# Fitting a nanobody to a helical patch on a STAS domain

How does a binder grip a surface where greasy side chains, exposed backbone and acidic groups lie side by side? It has to cover the hydrocarbon without stranding polar groups away from water. That is the problem at a mostly helical site on our target, a STAS domain-containing protein from Blastopirellula.

Target sequence: MELHVVSHDGDVVQVAVSGRVTQDGSTRETEPISALIGLDAYQRTVLLNMQEADIIDSSGVGWLLTCHKRFNEANGKLIMFNMPQIVANVFKLMRLDSFFHIVANGEAAMRMAQGENRD

Starting nanobody: QVQLQESGGGLVQSGGSLRLSCAASRNLLSYSVIGWYRQAPGNQRELVASISSEGRTGYVDSVKGRFTISRDIAENTVYLQMNSLNPEDTAVYYCKGALLEDNRVTFYWGKGTQVTVSS

Predicted complex (target, then binder):
């Protein structure tokens, strides 16, 4: 799993994920988002571009659940967009597709970040 | 080549203070974030304080109010002022930088510096 900063303006941060979304068997970053953009990340709105995600496993889902909780606790928001079909199917099988903030594309993600609750 | 080098660790009594330094070989503003991690024996390495290229700081709850991250851009150095230390702060402290070039992030670790807090 690799995370990349796409843009870094104000209270909205755009991040892209590529490869296998996973946290399995590693002593790597327990906090990949804060490692990338700092510990105050959870107070901000983070737009996560999933377009280059290949697959997600149960540890990757667990990581996103933990992130979602941390954003909620700090009054920020994690918004995922451009979700590949294979990743979207995992979320549907686990009944998590309505739990997360998931929108179709970057325009919808930015609208949600600006206080509009539409796809 | 060494990208990040820590110094300032040592033995201190409970209630004491230490100041850690992290000297960077690149301009500090080239790092999207620089963070202080710590690893106690048997534990995972955990981010405890961070500073962004814009100067935004963040802390985990266990160190908030006791630790202060700061920087000197002219000296290419990030500091961690640690006050009111207790034995649970005993760990190897690592500096980590997220070097941002061409919208790609490369992570660099320092070698670590031991902090030991005696009762």
């Amino acid at each position: 799993m690799e995370l990349h900063v796409v843009s870094h303006d104000g209270d909205v941060v755009q991040v892209a994920v590529s490869g296998r979304v996973t946290q399995d068997g590693s002593t790597r970053e327990t906090e990949p988002i804060s490692a990338l953009i700092g510990l105050d990340a959870y107070q901000r709105t983070v737009l996560l571009n999933m377009q280059e995600a290949d697959i997600i496993d149960s540890s990757g889902v667990g990581w996103l659940l933990t992130c979602h909780k941390r954003f909620n606790e700090a009054n920020g928001k994690l918004i995922m967009f451009n979700m590949p079909q294979i990743v979207a199917n995992v979320f549907k099988l686990m009944r998590l597709d309505s739990f997360f903030h998931i929108v179709a594309n970057g325009e919808a993600a930015m609208r949600m970040a600006q206080g509009e609750n539409r796809d | 080549q060494v990208q990040l080098q820590e110094s300032g660790g040592g033995l201190v009594q409970s209630g004491g203070s230490l100041r850690l330094s992290c000297a960077a070989s690149r301009n500090l503003l080239s790092y999207s974030v620089i963070g202080w991690y710590r690893q106690a024996p048997g534990n995972q390495r955990e981010l405890v304080a961070s500073i962004s290229s814009e100067g935004r700081t963040g802390y985990v709850d266990s160190v908030k109010g006791r630790f202060t991250i700061s920087r000197d851009i002219a000296e290419n150095t990030v500091y961690l002022q640690m006050n009111s230390l207790n034995p649970e702060d005993t760990a190897v402290y690592y500096c980590k930088g997220a070097l941002l070039e061409d919208n790609r992030v490369t992570f660099y670790w320092g070698k670590g510096t031991q902090v030991t807090v005696s009762s």

All structures and binding outcomes here are computed, and none has been measured. Numbering is sequential along each chain, not by an antibody scheme, and residues belong to the binder unless marked as the target's. Each mutant is built on the best design so far, the baseline, and compared with it. CDR1, CDR2 and CDR3 are the nanobody's variable loops.

## 1. G58N and N103E

Gly58 in CDR2 grazes target Leu39 and Asp40, while Asn103 in CDR3 brushes target His4, Val5 and Val6. Do G58N and N103E leave binding intact?

Prediction: No, they impair it severely. The model finds no reliable binding arrangement. Position 58 may lack room for a side chain, though the new acid could also be responsible.

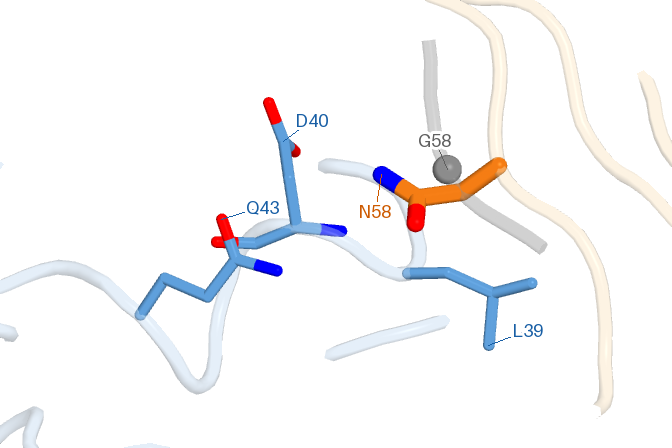
G58N beside target Leu39, Asp40 and Gln43, with the old residue in gray, the new in orange and the target's in blue. Here and below, any dashes link polar atoms that lie close in one sampled model; some don't hold up in repeat predictions, and the text doesn't count them.

## 2. V33I, S50D and G58S

Val33 in CDR1 rests against target Leu36 and Ile37. Ser50 in CDR2 meets target Gly38 and Leu39, hydrogen-bonding to the latter's backbone, and Gly58 lies nearby. True or false: the V33I, S50D, G58S mutant would outperform the baseline?

Prediction: False, it would fall far short. No convincing complex emerges. Aspartate may be costly to bury where a neutral hydroxyl sits, but the three effects cannot be separated.

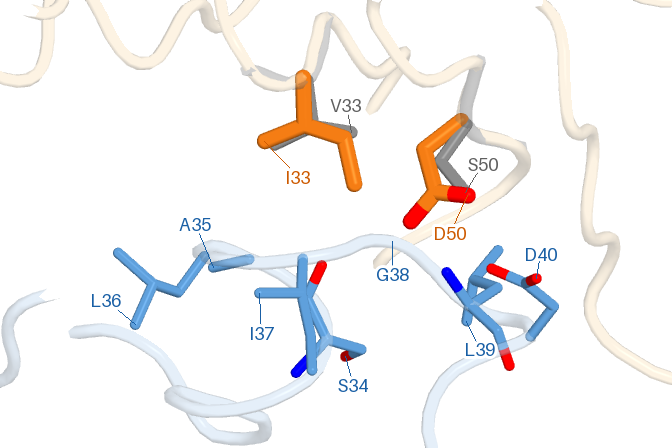
V33I and S50D overlaid on the baseline pose, with target Ser34 through Asp40.

## 3. S30G and N103R

Ser30 in CDR1 has no lasting contact, and Asn103 only skims target His4 through Val6. Are S30G and N103R expected to increase affinity?

Prediction: No; little change is expected, and neither is kept. Gly30 stays clear of the interface and Arg103 grazes target His4 and Val6, so probably little is gained or lost.

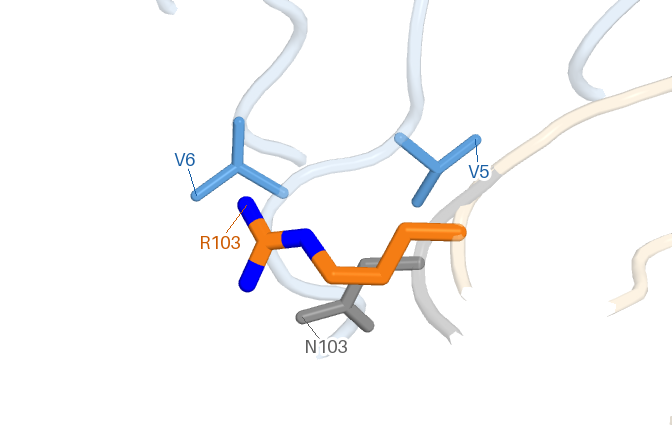
N103R near target Val5 and Val6.

## 4. R56N and N103L

Arg56 in CDR2 forms a salt bridge with target Asp40, close to the like charge of target Arg44. Asn103 is peripheral. Does binding survive R56N and N103L?

Prediction: No, it suffers greatly. The mutant cannot be placed with confidence. Losing the bridge is one possible cause, and exposing a greasy leucine is another.

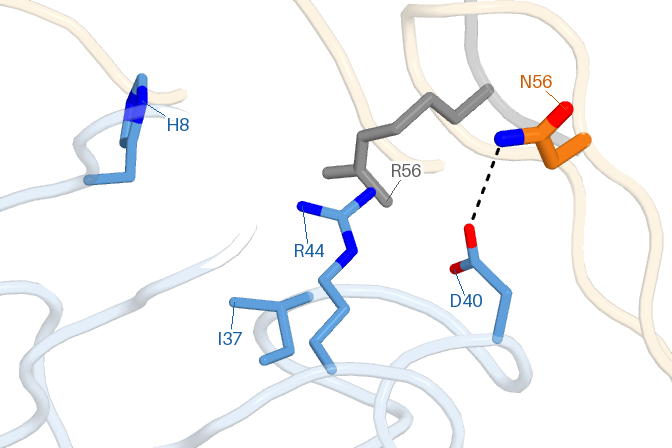
R56N with target His8, Ile37, Asp40 and Arg44.

## 5. K96E and V105L

In CDR3, Lys96 forms a salt bridge with target Glu29, and Val105 leans on target Leu36. True or false: K96E with V105L would bind better than the baseline?

Prediction: False, it would bind far worse. Its position on the target is unresolved. Glu96 may repel target Glu29, and the longer leucine may fit poorly.

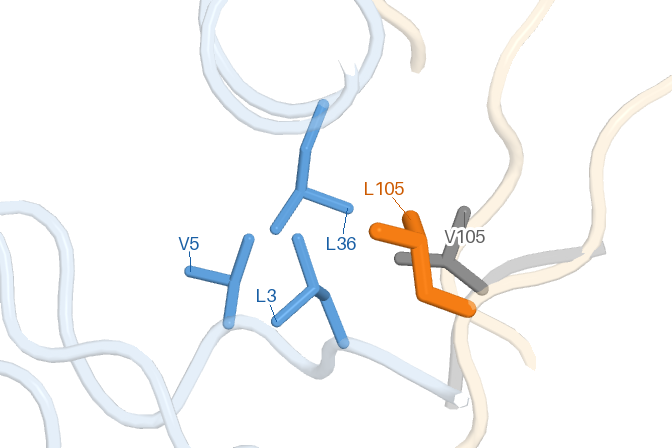
V105L overlaid on the baseline pose, with target Leu3, Val5 and Leu36.

## 6. T57I, N103E and F107Q

All three original residues make light contacts: Thr57 in CDR2 with target Asp40, Asn103 with target His4 through Val6, and Phe107 in CDR3 with target Ala35 and Leu36. Should T57I, N103E and F107Q raise affinity?

Prediction: No; a large decrease is expected. No dependable complex forms. N103E appears in a second poor mutant, but removing the aromatic ring could matter as much.

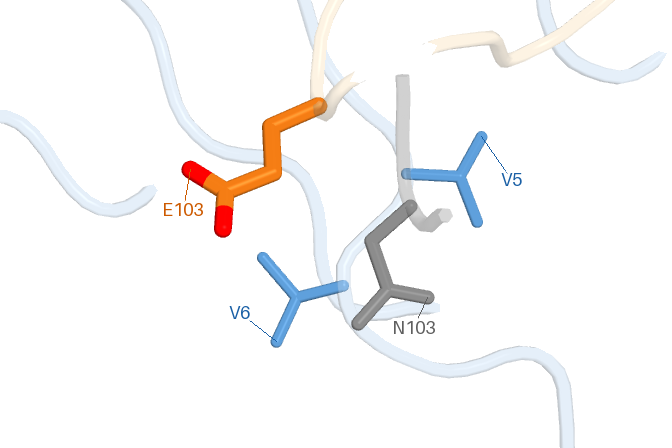
N103E overlaid on the baseline pose, near target Val5 and Val6.

## 7. V33N, Y59T and F107L

Val33 covers target Leu36 and Ile37, Tyr59 in CDR2 grazes target Leu39, and Phe107 skims target Ala35 and Leu36. Do V33N, Y59T and F107L preserve binding?

Prediction: No, they weaken it sharply. The model settles on no clear arrangement. A polar amide probably suits valine's hydrophobic partners poorly, although two aromatic rings also disappear.

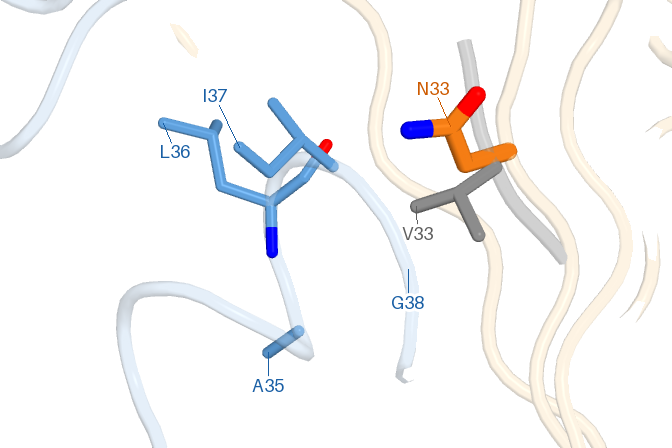
V33N overlaid on the baseline pose, with target Ala35 through Gly38.

## 8. S32N and S50T

Ser32 in CDR1 hydrogen-bonds to the backbone of target Leu36, and Ser50 to that of target Leu39. True or false: S32N with S50T would outperform the baseline?

Prediction: True, and this mutant replaces the starting design as the baseline. Both hydrogen bonds persist, and Thr50 still lies against target Gly38 and Leu39. These unchanged contacts do not explain the gain.

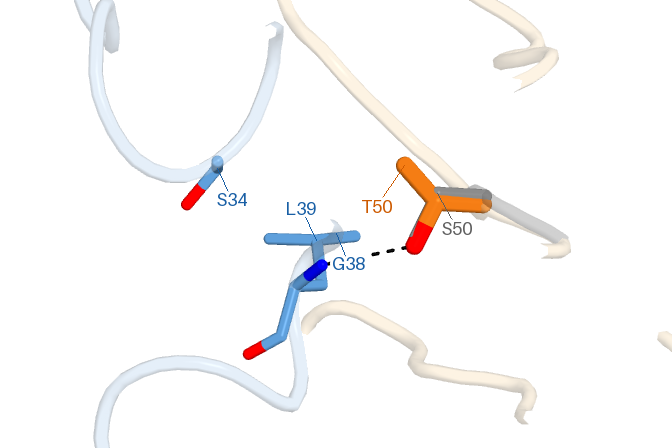
S50T with target Ser34, Gly38 and Leu39.

## 9. T57I, N103R and F107Y

In this baseline, Thr57 grazes target Asp40, Asn103 has no regular partner, and Phe107 sits against target Ala35 and Leu36. Are T57I, N103R and F107Y expected to increase affinity?

Prediction: Yes, an increase is expected, and all three carry forward. Ile57 brushes target Asp40, Arg103 skims target His4 and Val5, and Tyr107 rests on target Ala35. Mutant 6 also has T57I, so the contrast may reflect the charge at 103 or the ring at 107, though the baselines differ.

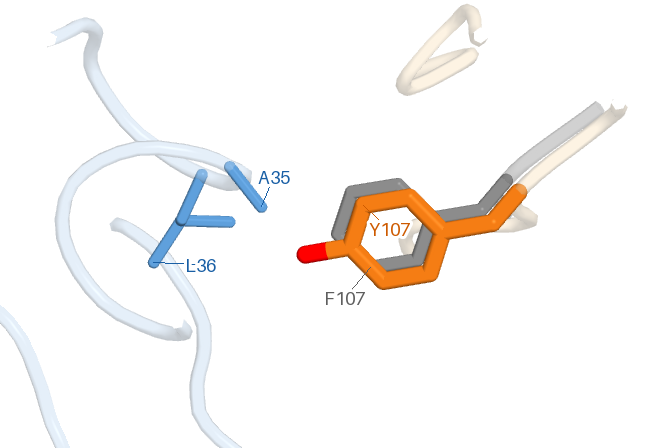
F107Y beside target Ala35 and Leu36.

## 10. T50I and I57L

Thr50 fits against target Gly38 and hydrogen-bonds to the backbone of target Leu39, while Ile57 just reaches target Asp40. Do T50I and I57L leave binding intact?

Prediction: No, they impair it severely. No credible placement remains. Isoleucine is larger than threonine and lacks its hydroxyl, a plausible cause, although I57L is not tested alone.

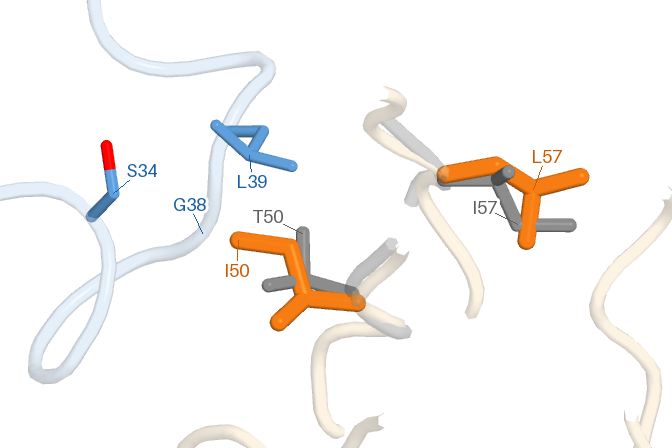
T50I and I57L overlaid on the baseline pose, with target Ser34, Gly38 and Leu39.

## 11. G58Y and A98V

Gly58 lightly meets target Leu39 and Asp40, as Ala98 in CDR3 does target Ala35. True or false: G58Y with A98V would beat the baseline?

Prediction: False, it would do far worse. The complex is too uncertain to interpret. Both substitutions add bulk, which may hold the surfaces apart.

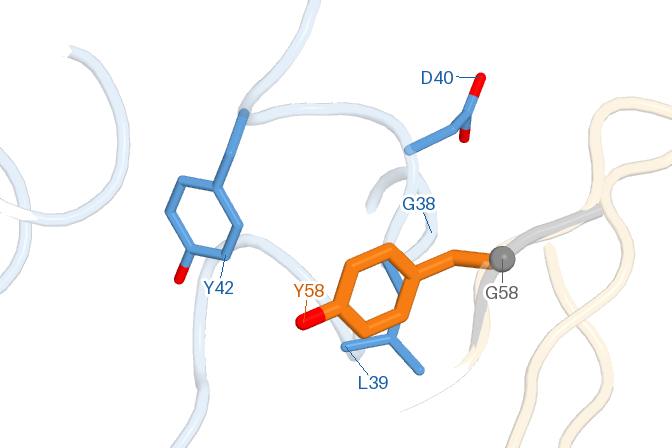
G58Y overlaid on the baseline pose, with target Gly38, Leu39, Asp40 and Tyr42.

## 12. T50S and K96H

Thr50 hydrogen-bonds to the backbone of target Leu39, and Lys96 pairs with target Glu29. Should T50S and K96H raise affinity?

Prediction: Yes, a rise is expected, and both join the baseline. Ser50 keeps the hydrogen bond with less packing. His96 gives up the salt bridge and only grazes target Thr30 and Ala35. Framework Tyr37 leaves target Glu29 and, with Trp109, settles against target Thr30, while Val33 loses target Gly38. The new aromatic packing may outweigh these losses, but neither substitution can be credited alone.

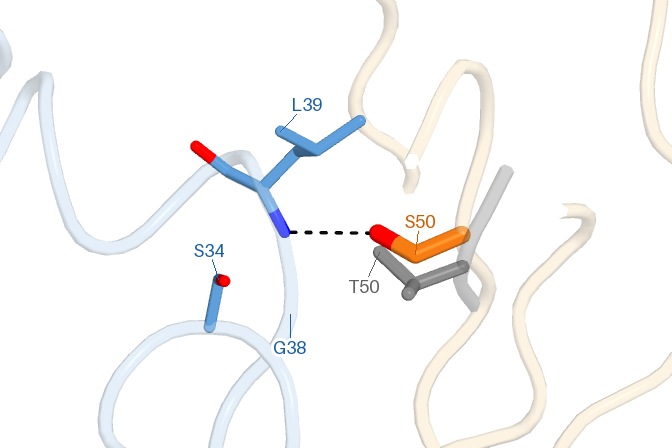
T50S with target Ser34, Gly38 and Leu39.

## 13. H96K and Y107Q

His96 skims target Thr30 and Ala35, and Tyr107 rests on that same alanine. Does binding survive H96K and Y107Q?

Prediction: No, it drops steeply. Lys96 regains its bridge to target Glu29, but Tyr37 and Trp109 leave target Thr30, Val33 loses target Ile37, and Gln107 hardly reaches target Ala35. Framework Arg45 also nears the like charge of target Arg28. The restored bridge apparently cannot make up for the lost packing.

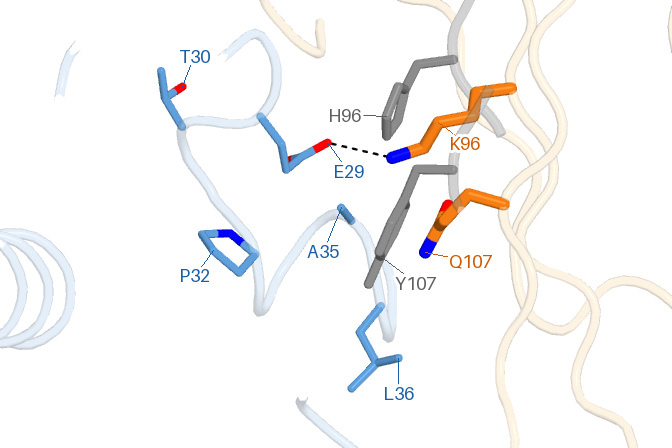
H96K and Y107Q with target Glu29, Thr30, Pro32, Ala35 and Leu36.

## 14. V33Y, R56N and H96L

Val33 covers target Leu36 and Ile37. Arg56 bridges to target Asp40 and hydrogen-bonds to the backbone of target Ile37, while His96 brushes target Thr30 and Ala35. True or false: V33Y, R56N and H96L together would outperform the baseline?

Prediction: False, they would underperform badly. No trustworthy arrangement appears. Tyrosine may be too large for valine's place, though the other substitutions could contribute.

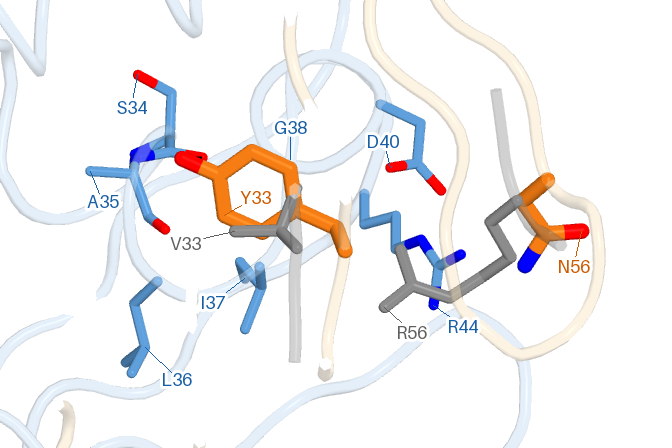
V33Y and R56N with target Ser34 through Gly38, Asp40 and Arg44.

## 15. R56W, V105L and Y107N

Arg56 pairs with target Asp40, Val105 leans on target Leu36, and Tyr107 covers target Ala35. Are R56W, V105L and Y107N expected to increase affinity?

Prediction: No; a large decrease is expected. The model cannot place this mutant reliably. Disturbing three contacts at once may be too much, and every mutant lacking an aromatic residue at 107 has fared poorly.

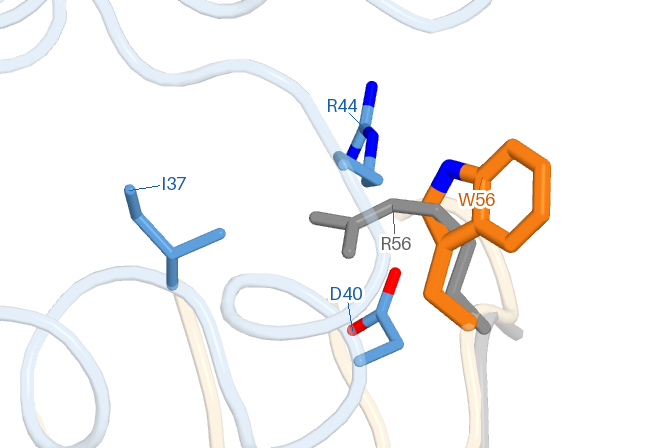
R56W overlaid on the baseline pose, with target Ile37, Asp40 and Arg44.

## 16. N32I and R56N

Asn32 hydrogen-bonds to the backbone of target Leu36, and Arg56 engages target Ile37 and Asp40. Do N32I and R56N preserve binding?

Prediction: No, they impair it. Ile32 lies against target Leu36 without the hydrogen bond, and Asn56 only grazes target Asp40 and Arg44. Either lost polar interaction could account for the decline.

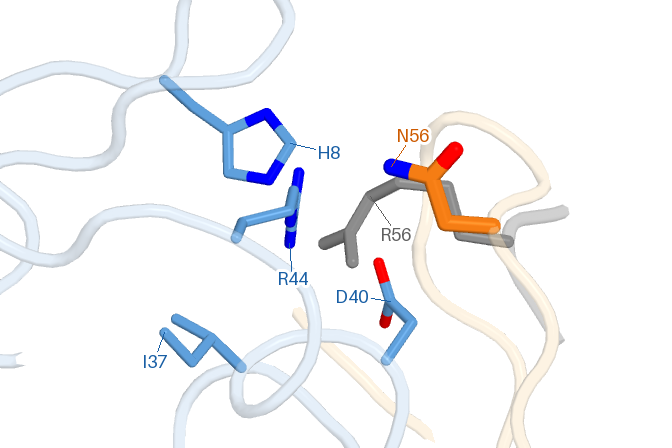
R56N near target His8, Ile37, Asp40 and Arg44.

## 17. R56N and V105I

Arg56 holds target Ile37 and Asp40, while Val105 meets target Leu36. True or false: R56N with V105I would beat the baseline?

Prediction: False, the two would roughly tie, so the baseline stays. Asn56 again makes only faint contacts, Ile105 keeps target Leu36, and Val33 gains target Gly38. Unless V105I compensates, the salt bridge seems dispensable, perhaps because repulsion from target Arg44 offsets it. This points to N32I as the likelier problem in mutant 16.

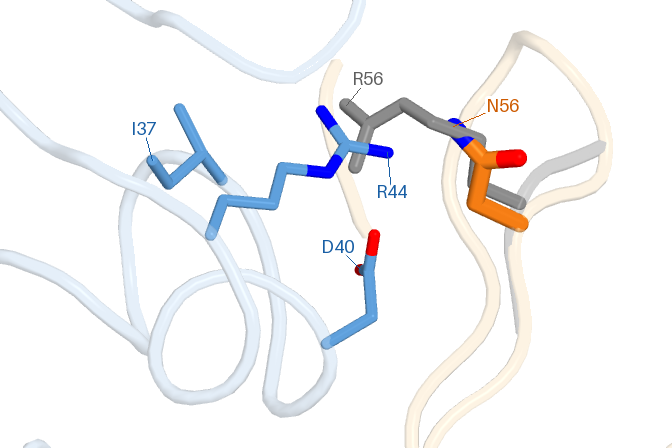
R56N beside target Ile37, Asp40 and Arg44.

## 18. S50Y and R56K

Ser50 hydrogen-bonds to the backbone of target Leu39, and Arg56 pairs with target Asp40. Should S50Y and R56K raise affinity?

Prediction: No; a steep fall is expected. No well-defined complex results. Lysine keeps the positive charge, so suspicion falls on the bulky tyrosine so close to the target's backbone.

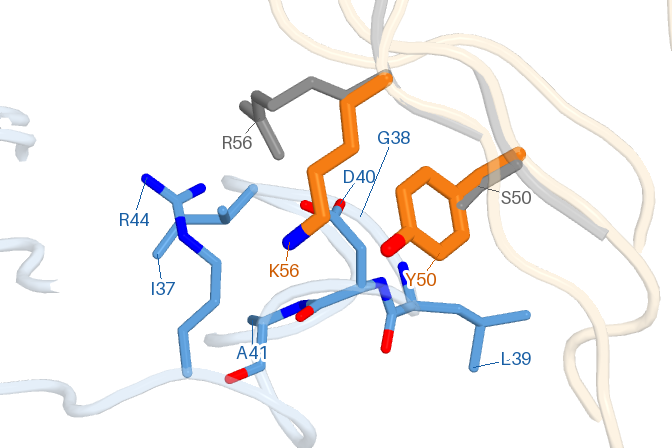
R56K and S50Y overlaid on the baseline pose, with target Ile37 through Ala41 and Arg44.

## The resulting design and what the target wants

Mutant 12 is the best overall and is predicted to bind far better than the start, with moderate confidence in its modelled interface. It carries S32N, T57I, K96H, N103R and F107Y, with position 50 back at serine.

Final sequence: QVQLQESGGGLVQSGGSLRLSCAASRNLLSYNVIGWYRQAPGNQRELVASISSEGRIGYVDSVKGRFTISRDIAENTVYLQMNSLNPEDTAVYYCHGALLEDRRVTYYWGKGTQVTVSS

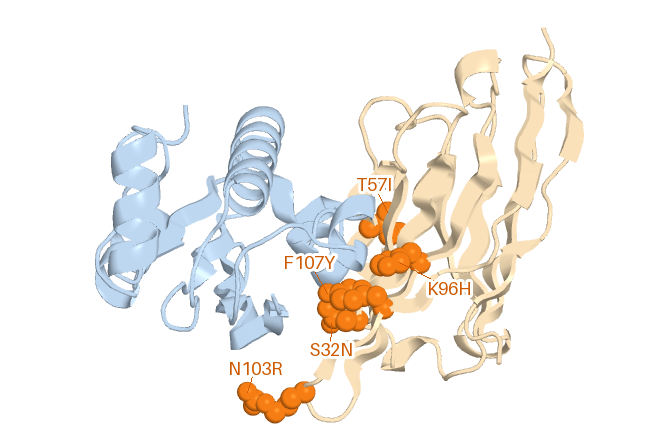
The whole final complex, with the target in pale blue, the binder in pale orange and side chains that differ from the start as orange spheres.

Because substitutions always come in groups here, preferences at single positions are inferences. The predictions favor compact hydrophobic side chains over target Leu36 and Ile37: valine at 33, and valine or isoleucine at 105. Framework Leu47 and Val60 cover target Leu39. The target's exposed backbone is best met by small hydrogen-bonding groups, asparagine or serine at 32 and serine or threonine at 50.

The predictions also favor an aromatic ring at 107 against target Ala35, and histidine at 96 in an arrangement where Tyr37 and Trp109 meet target Thr30 and Arg45 pairs with target Glu29. Arg56 bridges to target Asp40 but appears replaceable in at least one setting.

They disfavor mutants with bulk or negative charge at 50, a polar or large residue at 33, anything tried in place of Gly58, an acid at 96 or 103, leucine at 105, or no ring at 107. Overall, they favor close fit and backbone hydrogen bonds above the preservation of any one salt bridge.